The target was a DeoR family transcriptional regulator, possibly a single domain of it.

Target sequence: MTLYNARDEARPPEPWENNMNERQLKALEYVQRNGSISNGDYRQLCQHVGPETLRLDLSDLVNKGVLLKIGDKRGTRYILK

Starting nanobody, numbered sequentially along the chain: QVQLQESGGGLVQAGGSLRLSCAASRSPSVILSTNWYRQPPGMQRELVATIDIVSNTDYADSVKGRFTISRDRARNTVYLQMNSLKPEDTGVYYCNAVTKSPYRPPAEDYWGQGTQVTVSS

Here is the predicted structure of the unmutated complex.
Amino acid sequence: MTLYNARDEARPPEPWENNMNERQLKALEYVQRNGSISNGDYRQLCQHVGPETLRLDLSDLVNKGVLLKIGDKRGTRYILK
Amino acid sequence: QVQLQESGGGLVQAGGSLRLSCAASRSPSVILSTNWYRQPPGMQRELVATIDIVSNTDYADSVKGRFTISRDRARNTVYLQMNSLKPEDTGVYYCNAVTKSPYRPPAEDYWGQGTQVTVSS
């Protein structure tokens, strides 16, 4: 008998990963690589998407506890929580 | 494709400490969690510690209070600090990353080659 204690033999999804769209995954990849993302950075990633949609994408990630909004009136950036 | 490289294993006396490192290659995938598993001699692999993308952590009961998982985002590296080591902690320690790509919907697992930890009495 092999005694074994495993938490996750299958790869269970994190609660929020099933609710992220392709654009939001691009934003998270960008933050992982660069440390933060601005609204301008995100517009460059998703050039044919309306600004309201992009703003809502980032707001959604903040509301889900994935990103923190930082900065002041001189520049808003988002980092991983 | 994420490539993972473990380091920091070795031979240590009971009561000693080691720090394992798991360096991840840069990749267009999001690393959702990074996990340490271990495989004791003659036994199946078991989960030891996990850290998710927002730094929530969790531990197997057998290592709570002795092991600490942490991350350096700038170096794309996850660490396992192992204190108060016991002979039963002996095994091959594997780093695992659960990833998701913006271009492929299913999450994917990647594994390092493992690093040996031997705790002598």

All structures and changes in binding were computed, and none was measured in the laboratory.

The first mutant was I53L/V54I/D58N, all in CDR2. I53 had packed against target W16 and L80, V54 against target V66 and K81, and D58 had no stable contact. Predicted binding improved over the starting design, and this mutant became the reference. L53 kept both partners, I54 lay against W16 and V66, and N58 stayed out of contact. The larger side chain at 54 may have covered this hydrophobic patch better, although no mutation was tested alone.

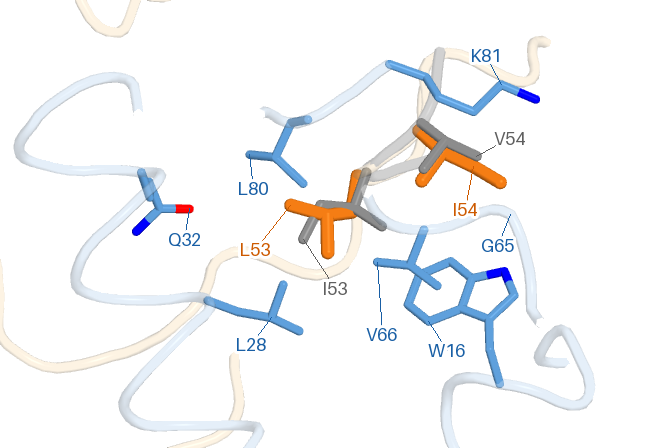
V54I and I53L near target W16, V66, L80 and K81, with old side chains in gray, new ones in orange and target residues in blue. Throughout, dashed lines are the polar contacts of just the one model drawn; the description keeps to bonds found in a majority of the models.

D52E/I54L/S55I also altered CDR2. D52 had rested on target W16, close to the like charge of E14, while I54 contacted W16 and V66, and S55 grazed K81. With these mutations in the sequence, predicted affinity was far lower, and no reliable binding arrangement emerged. A longer acid at 52 could have worsened repulsion from E14, but the two hydrophobic replacements may also have fitted poorly.

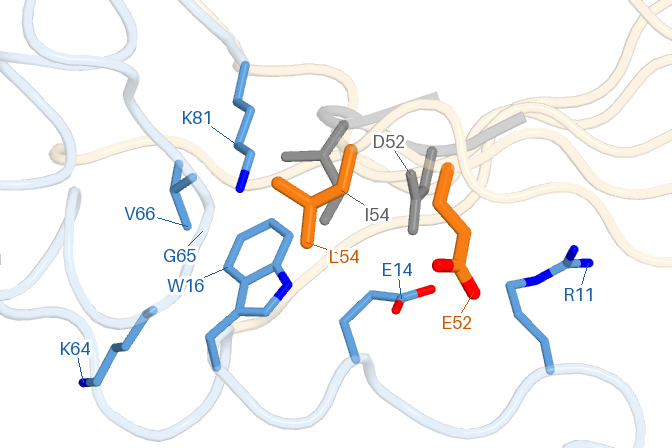
I54L and D52E with target E14, W16, V66 and K81.

I31D changed a CDR1 residue that had formed a backbone hydrogen bond to target Q32. The modelled complex appeared much less stable than the reference and could not be placed with confidence. Aspartate retains the backbone groups, so that bond alone did not explain the result. A hydrophobic side chain may have been needed to hold the loop in shape.

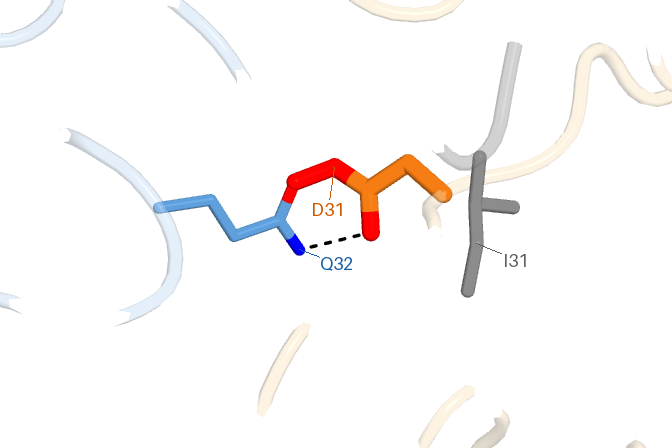
I31D beside target Q32.

D52S replaced the CDR2 aspartate lying against target W16 and near E14. The predicted result was a gain, and the mutant became the reference. S52 packed against E14 and hydrogen-bonded to it. Elsewhere, binder N35 and L47 gained contact with target R11, and binder Y37 with target E9. Exchanging a repelling charge for a small hydrogen-bond donor probably let this stretch of the target settle against the nanobody.

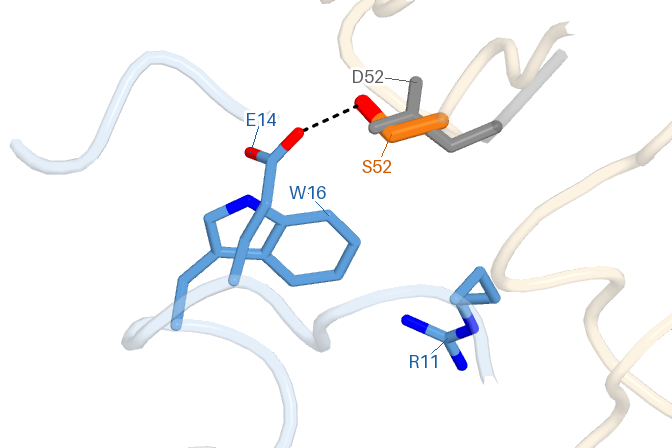
D52S with target R11, E14 and W16.

L32I/S33Q/L53Q spanned CDR1 and CDR2. L32 had contacted target W16 and E17, S33 had hydrogen-bonded to target R11, and L53 had contacted W16 and L80. This mutant was predicted to bind much worse than the reference, with no dependable model of the complex. Reshaping one neighbor of W16 and making another polar may have weakened the packing around its ring, though the mutation at 33 could have contributed.

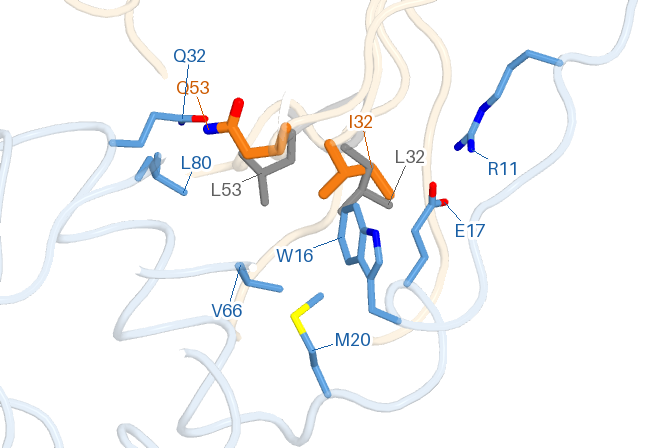
L53Q and L32I laid onto the reference pose, with target W16, E17 and L80.

In P28I/S33T/L53R, the original P28 had only brushed target E29, whereas S33 bonded to target R11 and L53 lay against target W16 and L80. Predicted binding fell sharply, and the binder's position was uncertain. Arginine introduced a charge at a hydrophobic patch, a plausible cause, but removing the proline or branching residue 33 might also have disturbed CDR1.

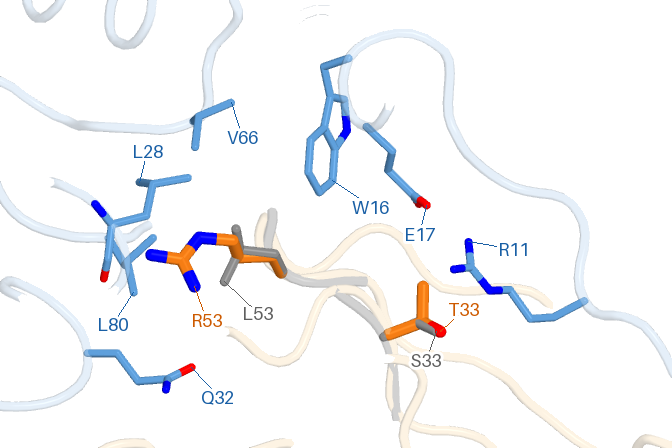
L53R and S33T laid onto the reference pose, with target R11, W16 and L80.

S27R/S52K/Y103R placed a basic residue in each CDR. S27 had lain at the edge of target E29 and Q32, S52 had bonded to target E14, and Y103 had packed against target K26. With all three present, computed affinity was far lower. K52 formed a salt bridge with E14 and a hydrogen bond to the backbone of target P12, R27 only grazed E29, and R103 sat near the like charge of K26. Binder D109 gained salt bridges to target R7 and R11, but binder S33 lost its bond to R11. Repulsion at K26 and the rearranged contacts may have outweighed the new ion pairs.

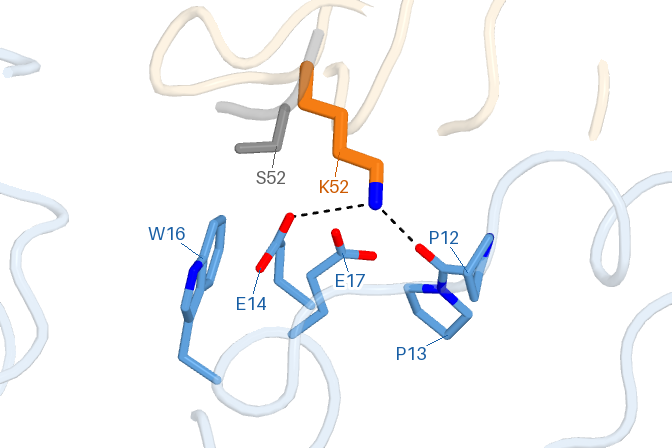
S52K with target P12, E14, W16 and E17.

N35Y/N56H changed a CDR1 residue that had packed against target R11 and a CDR2 residue that had both packed against and hydrogen-bonded to target E14. The predicted complex appeared less stable than the reference. H56 kept only the hydrogen bond, and Y35 made marginal contact with target R7 and R11. The binder shifted, separating its Y37 from E9 and its L47 from R11. The larger rings may have crowded this part of the target.

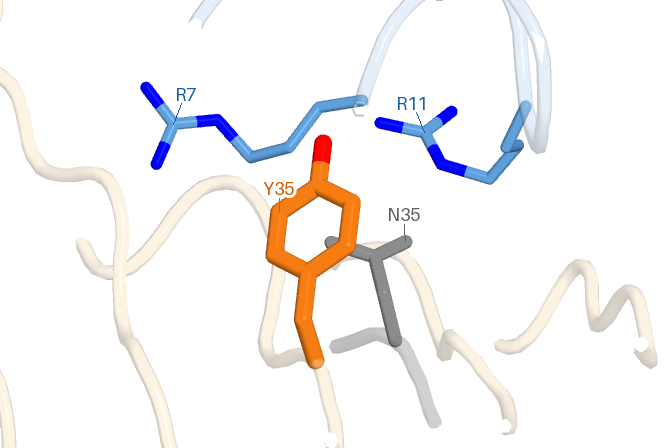
N35Y with target R7 and R11.

I31T/K100Y/P102Y combined a CDR1 mutation with two in CDR3. I31 had made the backbone bond to target Q32, K100 had contacted target L25, and P102 had contacted L25 and K26. The prediction was a large loss, without a credible binding arrangement. Two tyrosines may have been too bulky against the target helix, and threonine reduced the hydrophobic character of position 31.

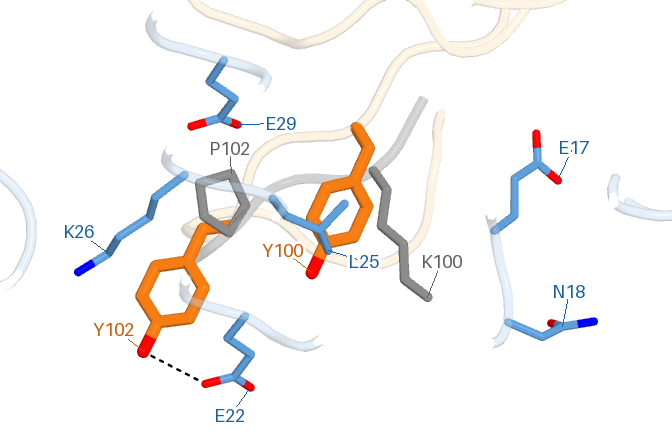
P102Y and K100Y with target E22, L25, K26 and E29.

S52T/L53V/P102L altered the binder's contacts with target E14 (S52), W16 and L80 (L53), and L25 and K26 (P102). The mutant was expected to bind far worse than the reference, and its placement was unresolved. Valine might have been too short for the hydrophobic patch, or CDR3 might have needed the rigidity of proline. These possibilities could not be separated.

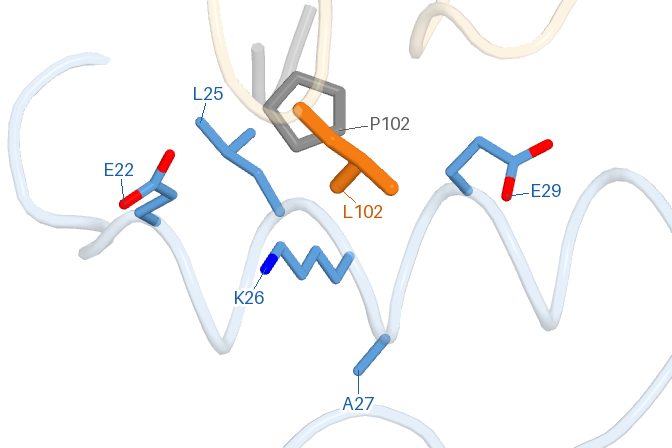
P102L laid onto the reference pose, with target E22, L25 and K26.

V30H replaced the CDR1 valine nestled against target L25, L28 and E29. Predicted binding was much weaker, and no reliable complex was obtained. As the only mutation, it showed that this site tolerated histidine poorly, presumably because a larger, polar ring did not suit the surface formed by the two leucines.

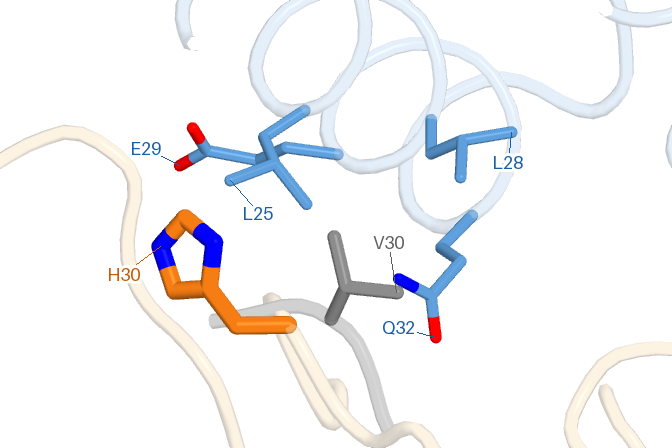
V30H with target L25, L28, E29 and Q32.

S29A/V30T changed the same valine and the adjacent serine, which had made a backbone hydrogen bond to target Q32. Once both were introduced, predicted affinity was far lower. A29 retained only slight contact with Q32, T30 hydrogen-bonded to the backbone of target L25 in place of the former packing, and binder N35 lost contact with target R11. Threonine is close to valine in shape, suggesting that polarity was costly here, although the lost bond to Q32 may have mattered too.

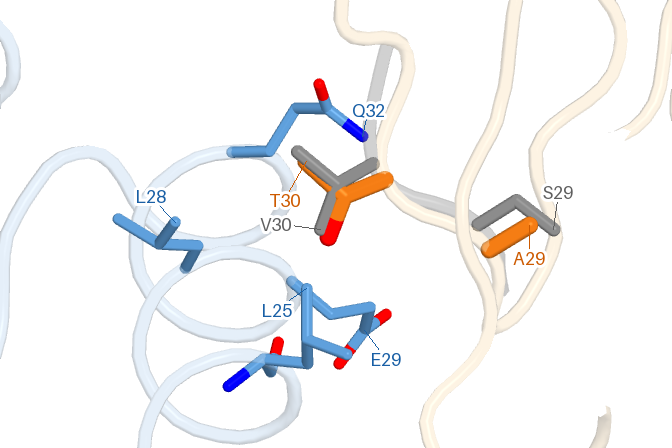
V30T and S29A with target L25, L28, E29 and Q32.

T50Q/P102V replaced a CDR2 threonine on the fringe of target R11 and the CDR3 proline against target L25 and K26. The computed complex appeared far less stable than the reference. Q50 remained peripheral, and V102 kept both partners while adding target E22. However, the binder moved, and its L32 lost target E17 while its N35 and L47 lost R11. Either mutation may have caused the shift, which seemed to cost more than the added contact supplied.

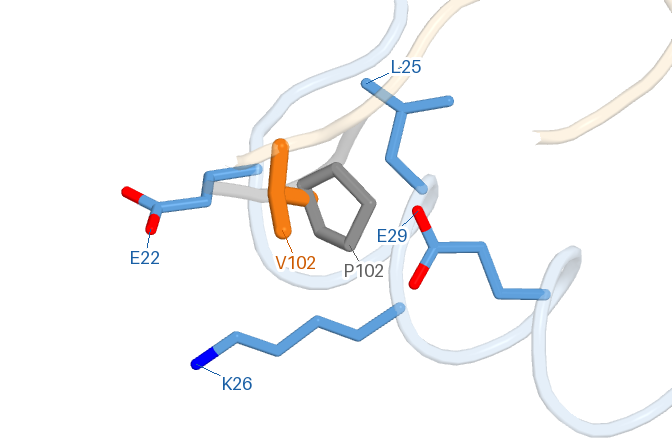
P102V with target E22, L25, K26 and E29.

P28H/V30N/I31Q lay entirely in CDR1, where P28 had skimmed target E29, V30 had packed against target L25, L28 and E29, and I31 had bonded through the backbone to target Q32. The predicted outcome was a large loss, leaving the binding arrangement uncertain. This agreed with the earlier polar replacements at 30 and 31, without showing which mutation dominated.

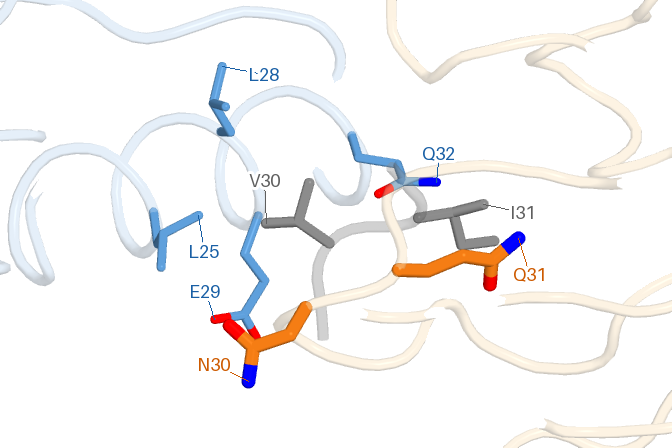
V30N and I31Q with target L25, L28, E29 and Q32.

L32F/S33R/S52T changed residues that had contacted target W16 and E17 (L32), R11 (S33) and E14 (S52). The mutant was predicted to bind about as well as the reference, which was retained. F32 additionally reached target M20 and L25, R33 formed a salt bridge with E17, and T52 packed against W16 instead of bonding to E14. Binder N35, Y37 and L47 lost their contacts with R11 and E9, so gains and losses may have cancelled. S52T alone was therefore an unlikely explanation for the result with S52T/L53V/P102L.

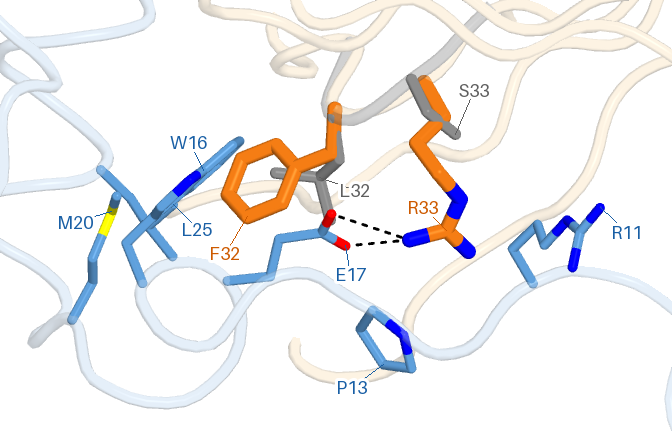
L32F and S33R with target R11, W16, E17, M20 and L25.

I31F/P106G replaced the CDR1 isoleucine bonded to target Q32 and a CDR3 proline with no persistent target contact. Predicted binding improved, and this mutant became the reference. F31 preserved the backbone bond, G106 remained out of contact, and binder L53 gained packing against Q32. Phenylalanine may have supported CDR1 while keeping the position hydrophobic, or glycine may have relaxed CDR3. The contacts did not distinguish these explanations.

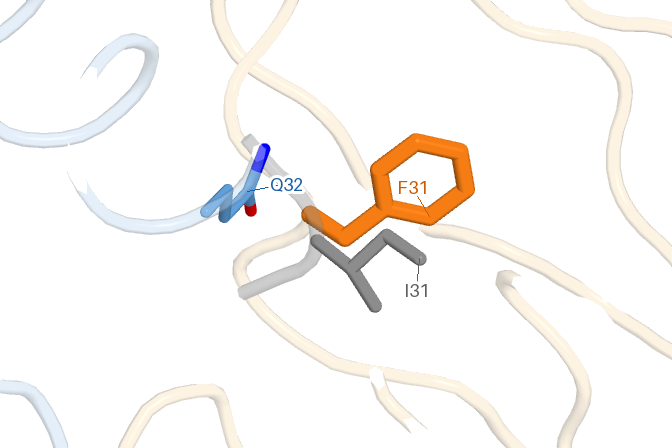
I31F beside target Q32.

S55G removed the side chain of a CDR2 serine that, in the reference, hydrogen-bonded to the backbone of target K81. With glycine in place, predicted affinity was lower. G55 made no lasting contact, and binder L32 lost its packing against target E17. The missing bond and a more flexible loop probably accounted for the decline.

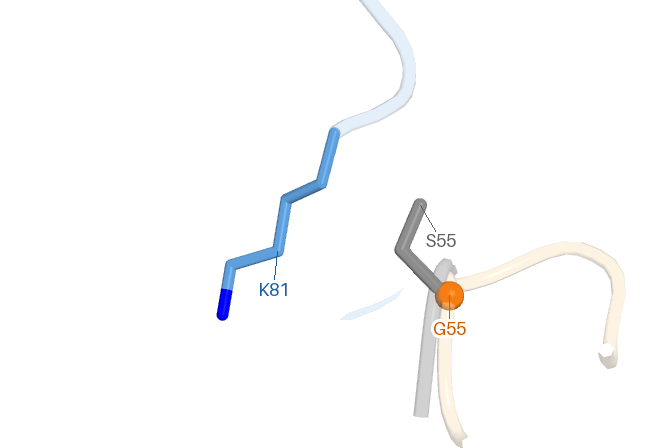
S55G beside target K81.

S29H/I54Y/V98Y put a ring into each CDR. S29 had made a backbone bond to target Q32, I54 had packed against target W16 and V66, and V98 against target R11. The modelled complex appeared much less stable than the reference. H29 kept the bond, but Y54 lost V66, and Y98 contacted target A10 instead of R11. The binder shifted, breaking the S52 bond to target E14 and the packing of S33 against R11 and L53 against Q32. The added bulk probably prevented a close fit.

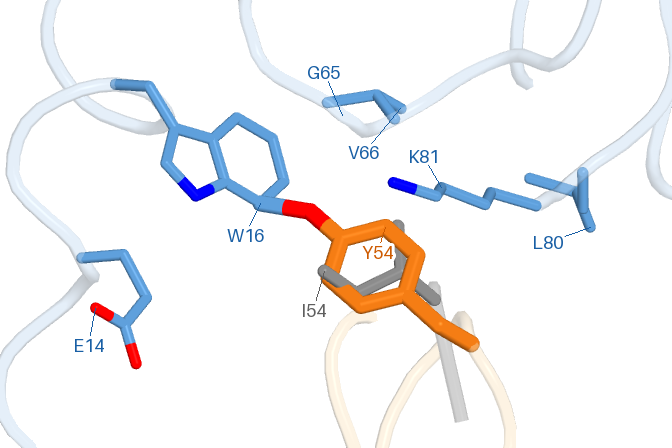
I54Y with target W16, V66, L80 and K81.

The best design overall was the reference established by I31F/P106G, carrying I31F/D52S/I53L/V54I/D58N/P106G relative to the start. It was predicted to bind far better than the starting nanobody, with a confidently modelled interface.

Final sequence: QVQLQESGGGLVQAGGSLRLSCAASRSPSVFLSTNWYRQPPGMQRELVATISLISNTNYADSVKGRFTISRDRARNTVYLQMNSLKPEDTGVYYCNAVTKSPYRPGAEDYWGQGTQVTVSS

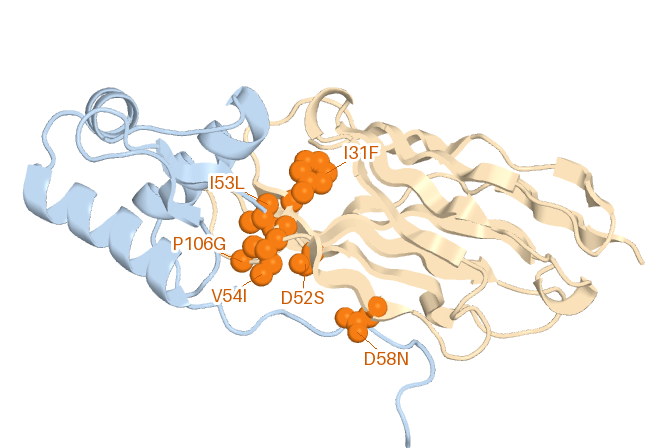
The final complex, with the target in pale blue, the binder in pale orange and side chains that differ from the start as orange spheres.

Overall, the predictions favored hydrophobic packing bordered by neutral hydrogen-bonding residues. On the target helix, they favored compact, nonpolar V30 against L25 and L28, backbone bonds from binder positions 29 and 31 to Q32, and a hydrophobic residue at 31. Binder K100, P102 and Y103 covered target L25 and K26. Around target W16, V66 and L80, the preferred residues were binder L32, L53 and I54, with phenylalanine tolerated at 32 in one combination.

At the polar edges, the predictions favored small, uncharged S52 alongside N56 at target E14, and S55 at the backbone of target K81. Binder S33, N35, L47 and V98 accommodated target R11. Single mutations argued against aspartate at 31 or 52, histidine at 30 and glycine at 55. Combined mutations suggested, less firmly, avoiding other polar residues at 30, 31 and 53, a positive charge facing target K26, large rings at 35, 54, 98 and 100, and replacement of P102.